# Mutations in an antibody Fv modelled against a bacterial coiled coil domain-containing protein

Target, a bacterial coiled coil domain-containing protein: MGKKEDYVEKLATQLKLFGTRLDELKMRTENEAQEHKTRLLREISDLNAKRLDAQLNLHRLKETSGEVWETLVTGMDKAWGEMKDALHEVGEKFRQPR

Starting Fv, with heavy (HC) and light (LC) chains each numbered sequentially: VH: QVQLQQSRAELARPGASVKMSCKASGYTSPIAYIQWVKQRPGQALEWIGYIIPGAGYTKNNQKFKDKATLTADKSSSTAYMQLSSLTSDDSAVYYCARHERGTAYWGQGTTLTVSS VL: DIVLTQSPAILSVTPGDSVSLSCRASQSVDEFLHWYQQRSHESPRLLITYAYSLVSGIPSRFSGNGSGTDFTLNINSVETEDFGMYFCQQVYGDTFTFGGGTKLEIK

Folding the sequences together gives this model.
Amino acid sequence: MGKKEDYVEKLATQLKLFGTRLDELKMRTENEAQEHKTRLLREISDLNAKRLDAQLNLHRLKETSGEVWETLVTGMDKAWGEMKDALHEVGEKFRQPR
Amino acid sequence: QVQLQQSRAELARPGASVKMSCKASGYTSPIAYIQWVKQRPGQALEWIGYIIPGAGYTKNNQKFKDKATLTADKSSSTAYMQLSSLTSDDSAVYYCARHERGTAYWGQGTTLTVSS
Amino acid sequence: DIVLTQSPAILSVTPGDSVSLSCRASQSVDEFLHWYQQRSHESPRLLITYAYSLVSGIPSRFSGNGSGTDFTLNINSVETEDFGMYFCQQVYGDTFTFGGGTKLEIK
């Protein structure tokens, strides 16, 4: 399997898992007081928008090569790192982990 | 914070060409894109295309493939749109918008008037 | 091209009313749909990204829902600054497209 296909497959899998984690966090908000639930749902919605941005960029990556591909990968790696950190931070805000 | 500054209003004759600019300030991601949008008075928004300035990657609305050319200068953080073979139908406000991080920033618009 | 049809074309309301604006796509765009507001003589402003994600700084009286072909923008308790044009945009296809717009005006 080529380098490009490996990267695309790995990131697609990670974005799917990211979406699953957001669904789990959304369910956990039902255990929170209403004001806190509202803030958490807003943060989860923001992360879902970033996930969908990443899916669009993954589609663009599939259609590029050479220097264009390498530039997009660099930007995508940074965005993904920021998304993972933000997801972790939101997870830390729950009163009772499950 | 990203802010977009567009070039000044243009007055042109039919058959001429004009080149508009859209300058971003602040940090921008290499994967962010700038879209260009046309709006004639009292009408809907019409998508022209986008460019990812960091990569030089473009997608154009087929309707505008012979009308609009999108370019960018990464060193100056400026995107450009050139409109060629102008007609009165090209008279409109043209916007640029940068999308990144789940939001969008719009320029103030550049008005083009094409008159004989 | 994916055609977006917005309805109604004009919506006349009194401040305090709650309203829903419709955007229908000619084929599925999944969740890849944005909502914009444009007040008179202003640039468009992004309200909702990806069908339902409220953009930072936009009042919570705005919300969006839908997926696939049918999308709704909701405005709870319309305020005077909300009058203007509203556009949807799909970013799913190779060519992005806008809807024709809904004008929200004072009754």

All structures and binding outcomes below were computed rather than measured.

## CDR-H2 and the light-chain loops

The first variant combined HC A55G, LC F32L and LC V55P. HC Ala55 had rested on the target's Thr71 and Leu72, LC Phe32 on Leu52 and Leu56, and the LC Val55 backbone had hydrogen-bonded to Arg42. Once these were introduced, the Fv became a far weaker predicted binder. The glycine only grazed Val68 and Thr71, and neither LC replacement kept steady contact. Lost packing and proline's lack of a backbone NH may both have contributed.

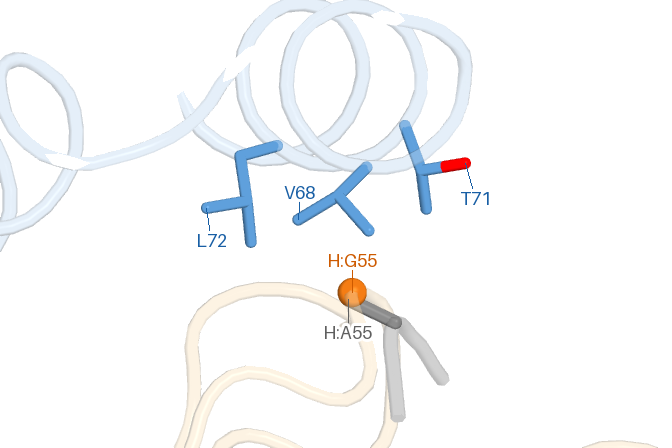
HC A55G near target Val68, Thr71 and Leu72, with the old side chain gray, the new orange and target residues blue. The close-ups each come from a single predicted structure, whose polar contacts are dashed; the text follows the consensus of the predictions, so the two can differ.

LC T49L and S53T replaced a framework threonine that brushed target Ala49 and a serine hydrogen-bonded to Ser45. According to the structural model, the pair increased binding, and it became the parent sequence. LC Thr53 kept the hydrogen bonds and added packing against Ser45 and Ala49, plausibly through its methyl group. LC Leu49 made no lasting contact, although an indirect role remained possible.

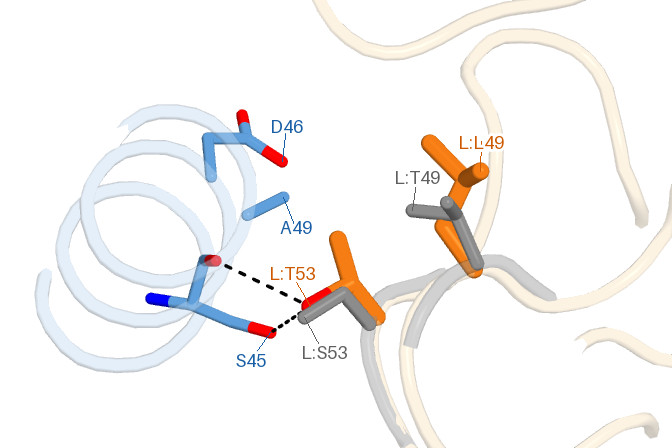
LC S53T and T49L with target Ser45, Asp46 and Ala49.

## The first and second CDRs of both chains

HC P30Q, I31N and Y57R came next. HC Pro30 had touched target Gly75; HC Ile31, Asn57, Leu72 and Gly75; and HC Tyr57, Arg60, Thr64 and Val68, with a hydrogen bond to Glu63. This variant was judged a probably worse binder. The arginine formed a salt bridge with Glu63, but the glutamine sat loosely, the asparagine retained only Gly75, and HC Tyr50 and Ile52 lost Arg60. The ion pair apparently could not replace the nonpolar packing.

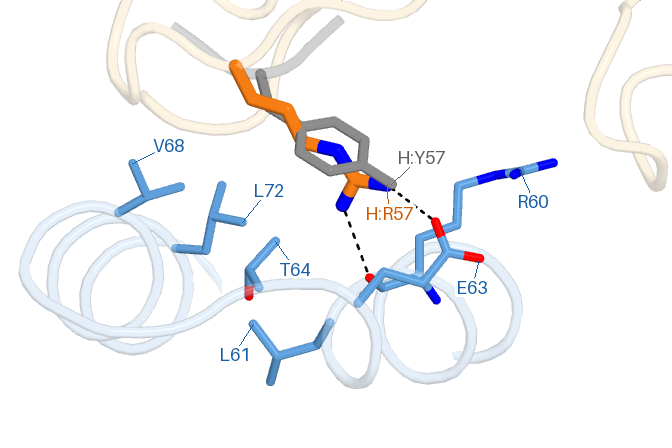
HC Y57R with target Arg60, Leu61, Glu63, Thr64, Val68 and Leu72.

Another variant carried HC I31E, LC E31W and LC D94S. Besides HC Ile31, it replaced LC Glu31, which hydrogen-bonded to target Asn48 and touched Leu52, and LC Asp94, which hydrogen-bonded to His59 near the like-charged Glu63. With these mutations, predicted binding was much poorer. The complex could not be modelled reliably, leaving the cause open, though a charge beside Leu72 could be costly.

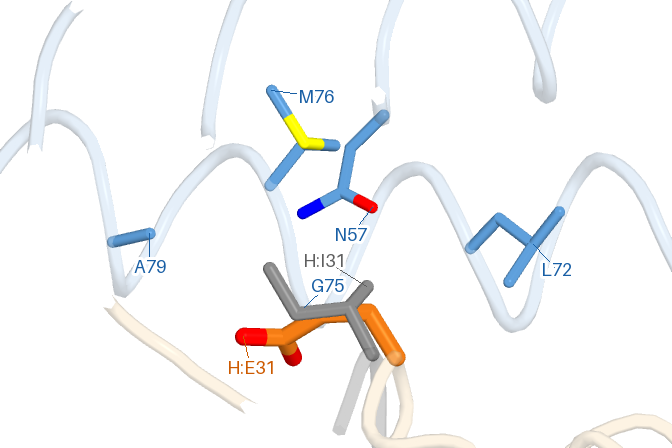
HC I31E with target Asn57, Leu72, Gly75, Met76 and Ala79.

HC I52F, HC Y57F and LC T53W altered the isoleucine against target Arg60 and Leu72, the tyrosine bonded to Glu63, and the threonine bonded to Ser45. Once they were introduced, the Fv was predicted to bind far more weakly. Again no dependable binding geometry emerged. Crowding by larger rings and the removal of hydroxyls were possible causes.

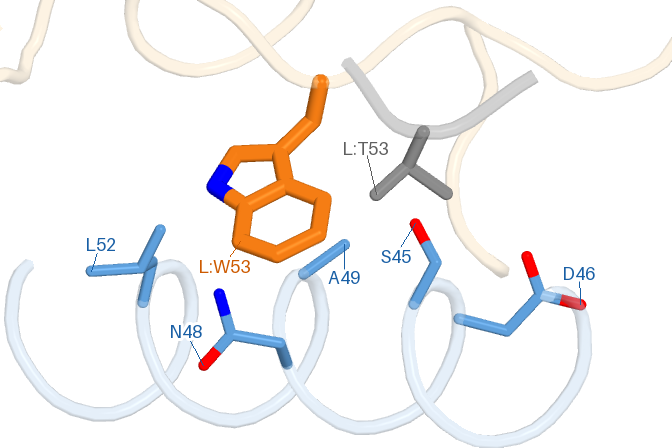
LC T53W with target Ser45, Asp46, Asn48, Ala49 and Leu52.

HC Y50D and LC Y50M each replaced a tyrosine. The HC residue had lain against target Arg60 and hydrogen-bonded to it; the LC residue had covered Ala49, Leu52, Asp53 and Leu56, hydrogen-bonding to Asp53. According to the model, the pair greatly decreased binding. The Fv shifted, with the aspartate forming a salt bridge to Arg60 and the methionine reaching only Leu52. Presumably at least one ring, offering both broad packing and a hydroxyl, had held the Fv in place.

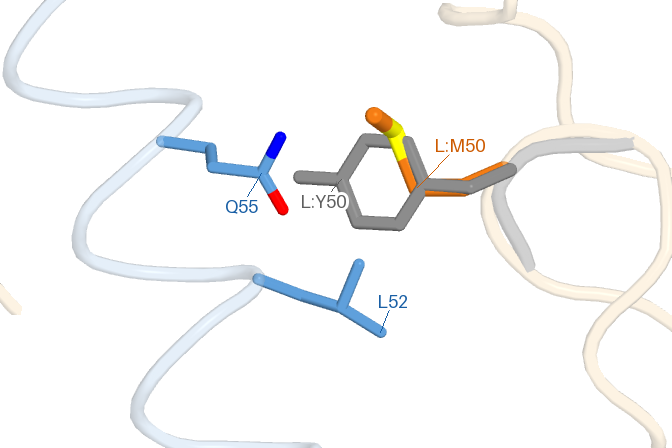
LC Y50M with target Leu52 and Gln55, the old binder overlaid on the new pose.

## CDR-H1, CDR-L1 and the third loops

HC P30L alone replaced the proline against target Gly75. It was assessed as a probably better binder and became the parent sequence. The leucine reached Thr74 as well as Gly75, and the HC Gly102 backbone regained a hydrogen bond to Asp53. Glycine leaves a helix surface exposed, which a longer nonpolar side chain could plausibly cover.

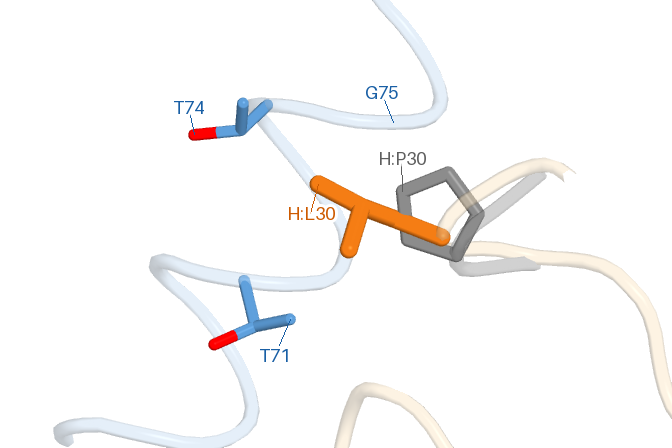
HC P30L with target Thr71, Thr74 and Gly75.

HC Y33F and LC E31S changed a tyrosine that skimmed target Arg60 and the glutamate engaging Asn48 and Leu52. With both made, binding was expected to be poorer. The phenylalanine settled against Arg60, but the serine lost Asn48 and scarcely reached Leu52, and the HC Gly102 bond to Asp53 disappeared. Serine may have been too short, although the mutations were not separated.

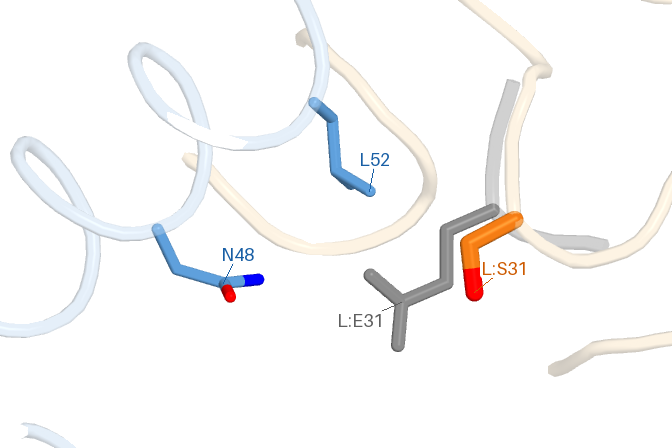
LC E31S with target Asn48 and Leu52.

HC G102A, LC V55I and LC F96Y followed. The glycine had bonded to target Asp53 through its backbone, while the valine and phenylalanine had only grazed Arg42 and Arg60, respectively. Once these were introduced, the Fv became a tighter predicted binder and the new parent sequence. HC Ala102 kept the backbone bond and nestled against Ala49 and Lys50, LC Tyr96 hydrogen-bonded to Arg60, and LC Ile55 remained peripheral. The added methyl and hydroxyl were the likeliest contributors.

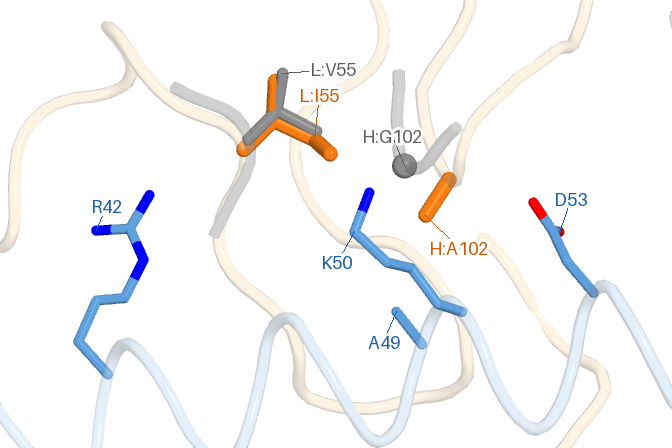
HC G102A and LC V55I with target Arg42, Ala49, Lys50 and Asp53.

## Heavy-chain aliphatic residues and light-chain rings

HC I31V shortened the side chain lying against target Asn57, Leu72 and Gly75. According to the model, binding was essentially unaffected, and the parent sequence was retained. Valine preserved these contacts and added Met76, suggesting that either branched nonpolar residue suited the patch.

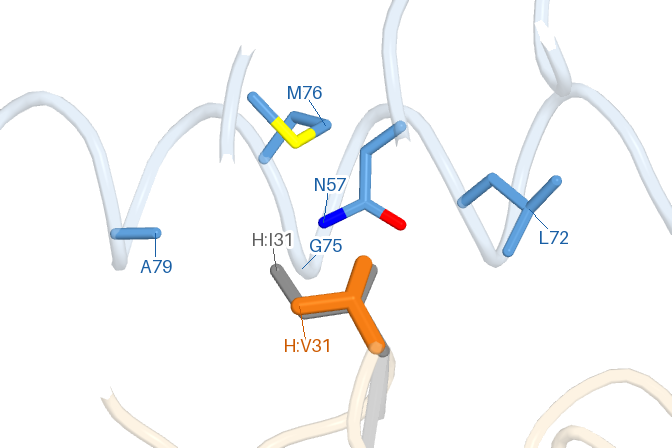
HC I31V with target Asn57, Leu72, Gly75, Met76 and Ala79.

LC L49N and Y52H replaced a leucine marginally touching target Ala49 and a tyrosine hydrogen-bonded to Asn48. The pair was judged a probably neutral change and was not kept. The asparagine made no stable contact, and the histidine merely brushed Ser45. The lost bond seemed to contribute little.

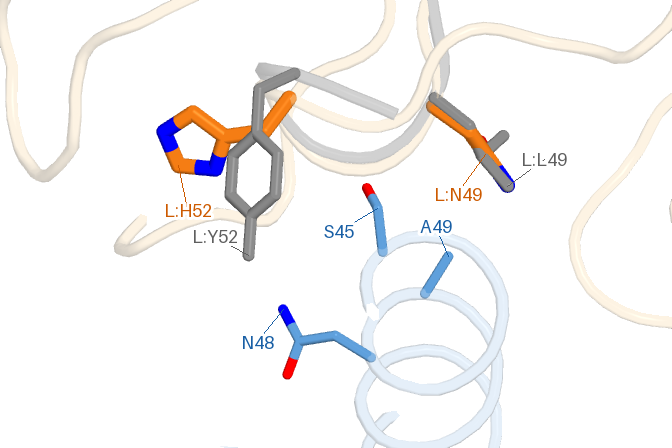
LC Y52H and L49N with target Ser45, Asn48 and Ala49.

HC I52V trimmed the residue between target Arg60 and Leu72. With this mutation, predicted binding was comparable, so the parent sequence stood. Valine kept Arg60 but lost Leu72, a loss perhaps offset by HC Ile31 reaching Met76.

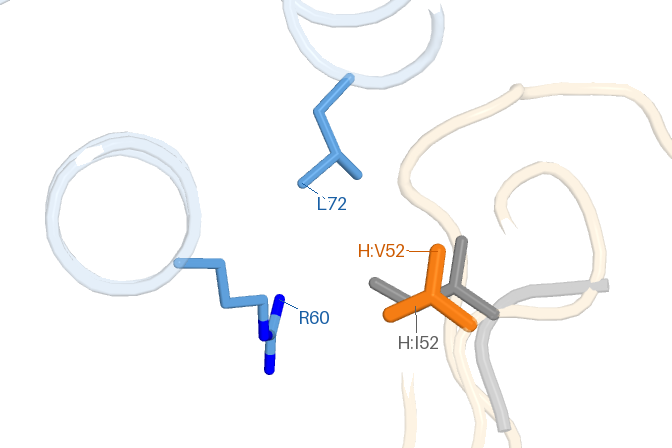
HC I52V with target Arg60 and Leu72.

HC I31S, HC A102G and LC I55T replaced the isoleucine on the target's Leu72 patch, the alanine against Ala49 and Lys50, and the isoleucine near Arg42. Once they were introduced, the Fv became a weaker predicted binder. The serine only skimmed Asn57, the glycine lost its packing and its Asp53 bond, and the threonine stayed peripheral. Reduced nonpolar contact at the HC positions probably explained the decline.

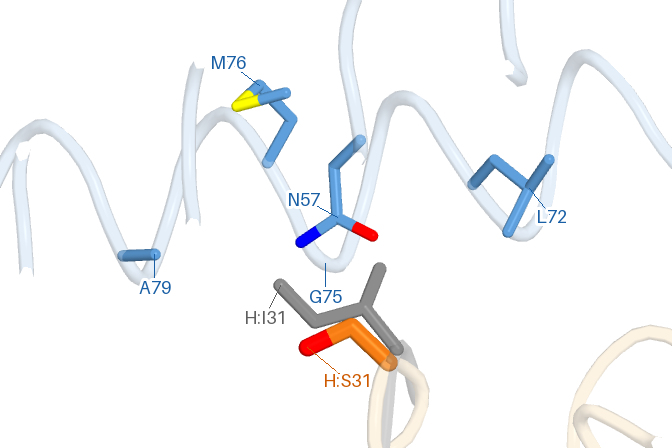
HC I31S with target Asn57, Leu72, Gly75, Met76 and Ala79.

LC Y52F removed the hydroxyl from the tyrosine bonded to target Asn48. According to the model, binding was about the same, and the mutation was not carried forward. Phenylalanine lay loosely by Ser45 and Asn48, again suggesting a dispensable hydrogen bond.

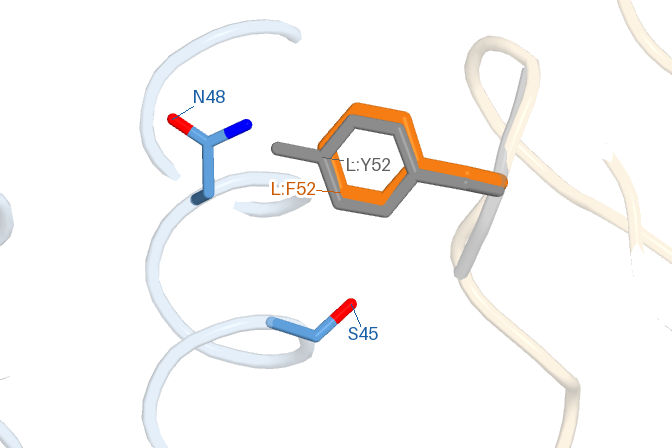
LC Y52F with target Ser45 and Asn48.

LC F32L, now alone, replaced the ring against target Leu52 and Leu56. It was assessed as probably neutral and was not adopted. Leucine kept only Leu52, which apparently sufficed. The first variant's large decline therefore more likely involved HC A55G or LC V55P, although the parent sequence differed.

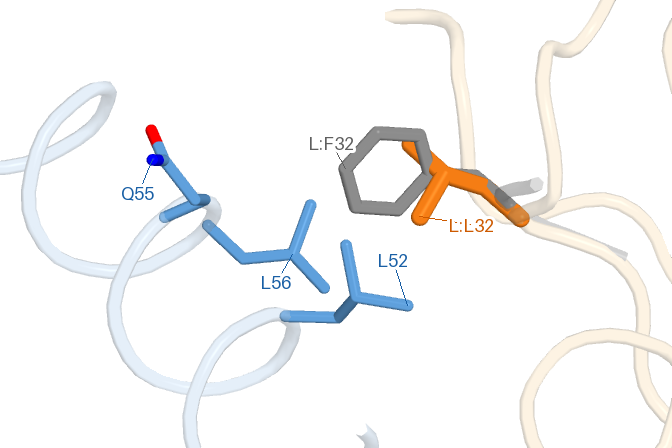
LC F32L with target Leu52, Gln55 and Leu56.

## The interface as a whole

The best design carried HC P30L and G102A with LC T49L, S53T, V55I and F96Y. It was predicted to bind far better than the starting Fv, with a confidently modelled interface.

Final sequence: VH: QVQLQQSRAELARPGASVKMSCKASGYTSLIAYIQWVKQRPGQALEWIGYIIPGAGYTKNNQKFKDKATLTADKSSSTAYMQLSSLTSDDSAVYYCARHERATAYWGQGTTLTVSS VL: DIVLTQSPAILSVTPGDSVSLSCRASQSVDEFLHWYQQRSHESPRLLILYAYTLISGIPSRFSGNGSGTDFTLNINSVETEDFGMYFCQQVYGDTYTFGGGTKLEIK

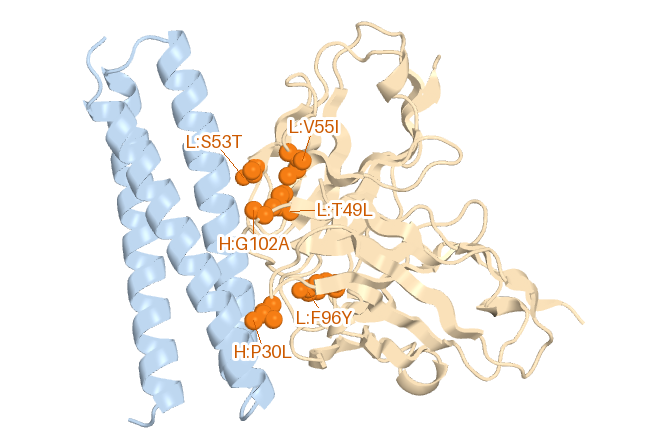
The final complex, with the target pale blue, the binder pale orange and side chains differing from the start as orange spheres.

The predictions favored nonpolar cover for the target helix from Thr71 to Gly75: leucine at HC 30, isoleucine or valine at HC 31 and 52, and alanine at HC 55. Target Arg60 was surrounded by tyrosines at HC 33, 50 and 57 and LC 96. Along the stretch from Ser45 to Leu56, the favored residues were tyrosine at LC 50, threonine at LC 53, alanine at HC 102 and glutamate at LC 31, although these preferences came from combined mutations. LC 32, 49 and 52 tolerated the substitutions tried in the final parent sequence.

The predictions disfavored combinations that made HC 31 polar, exchanged interface tyrosines for salt bridges, put bulky rings at HC 52 and LC 53, or reduced contacting alanines to glycine. Overall, they favored modest additions of nonpolar surface that preserved the existing hydrogen bonds to Ser45, Asp53 and Arg60.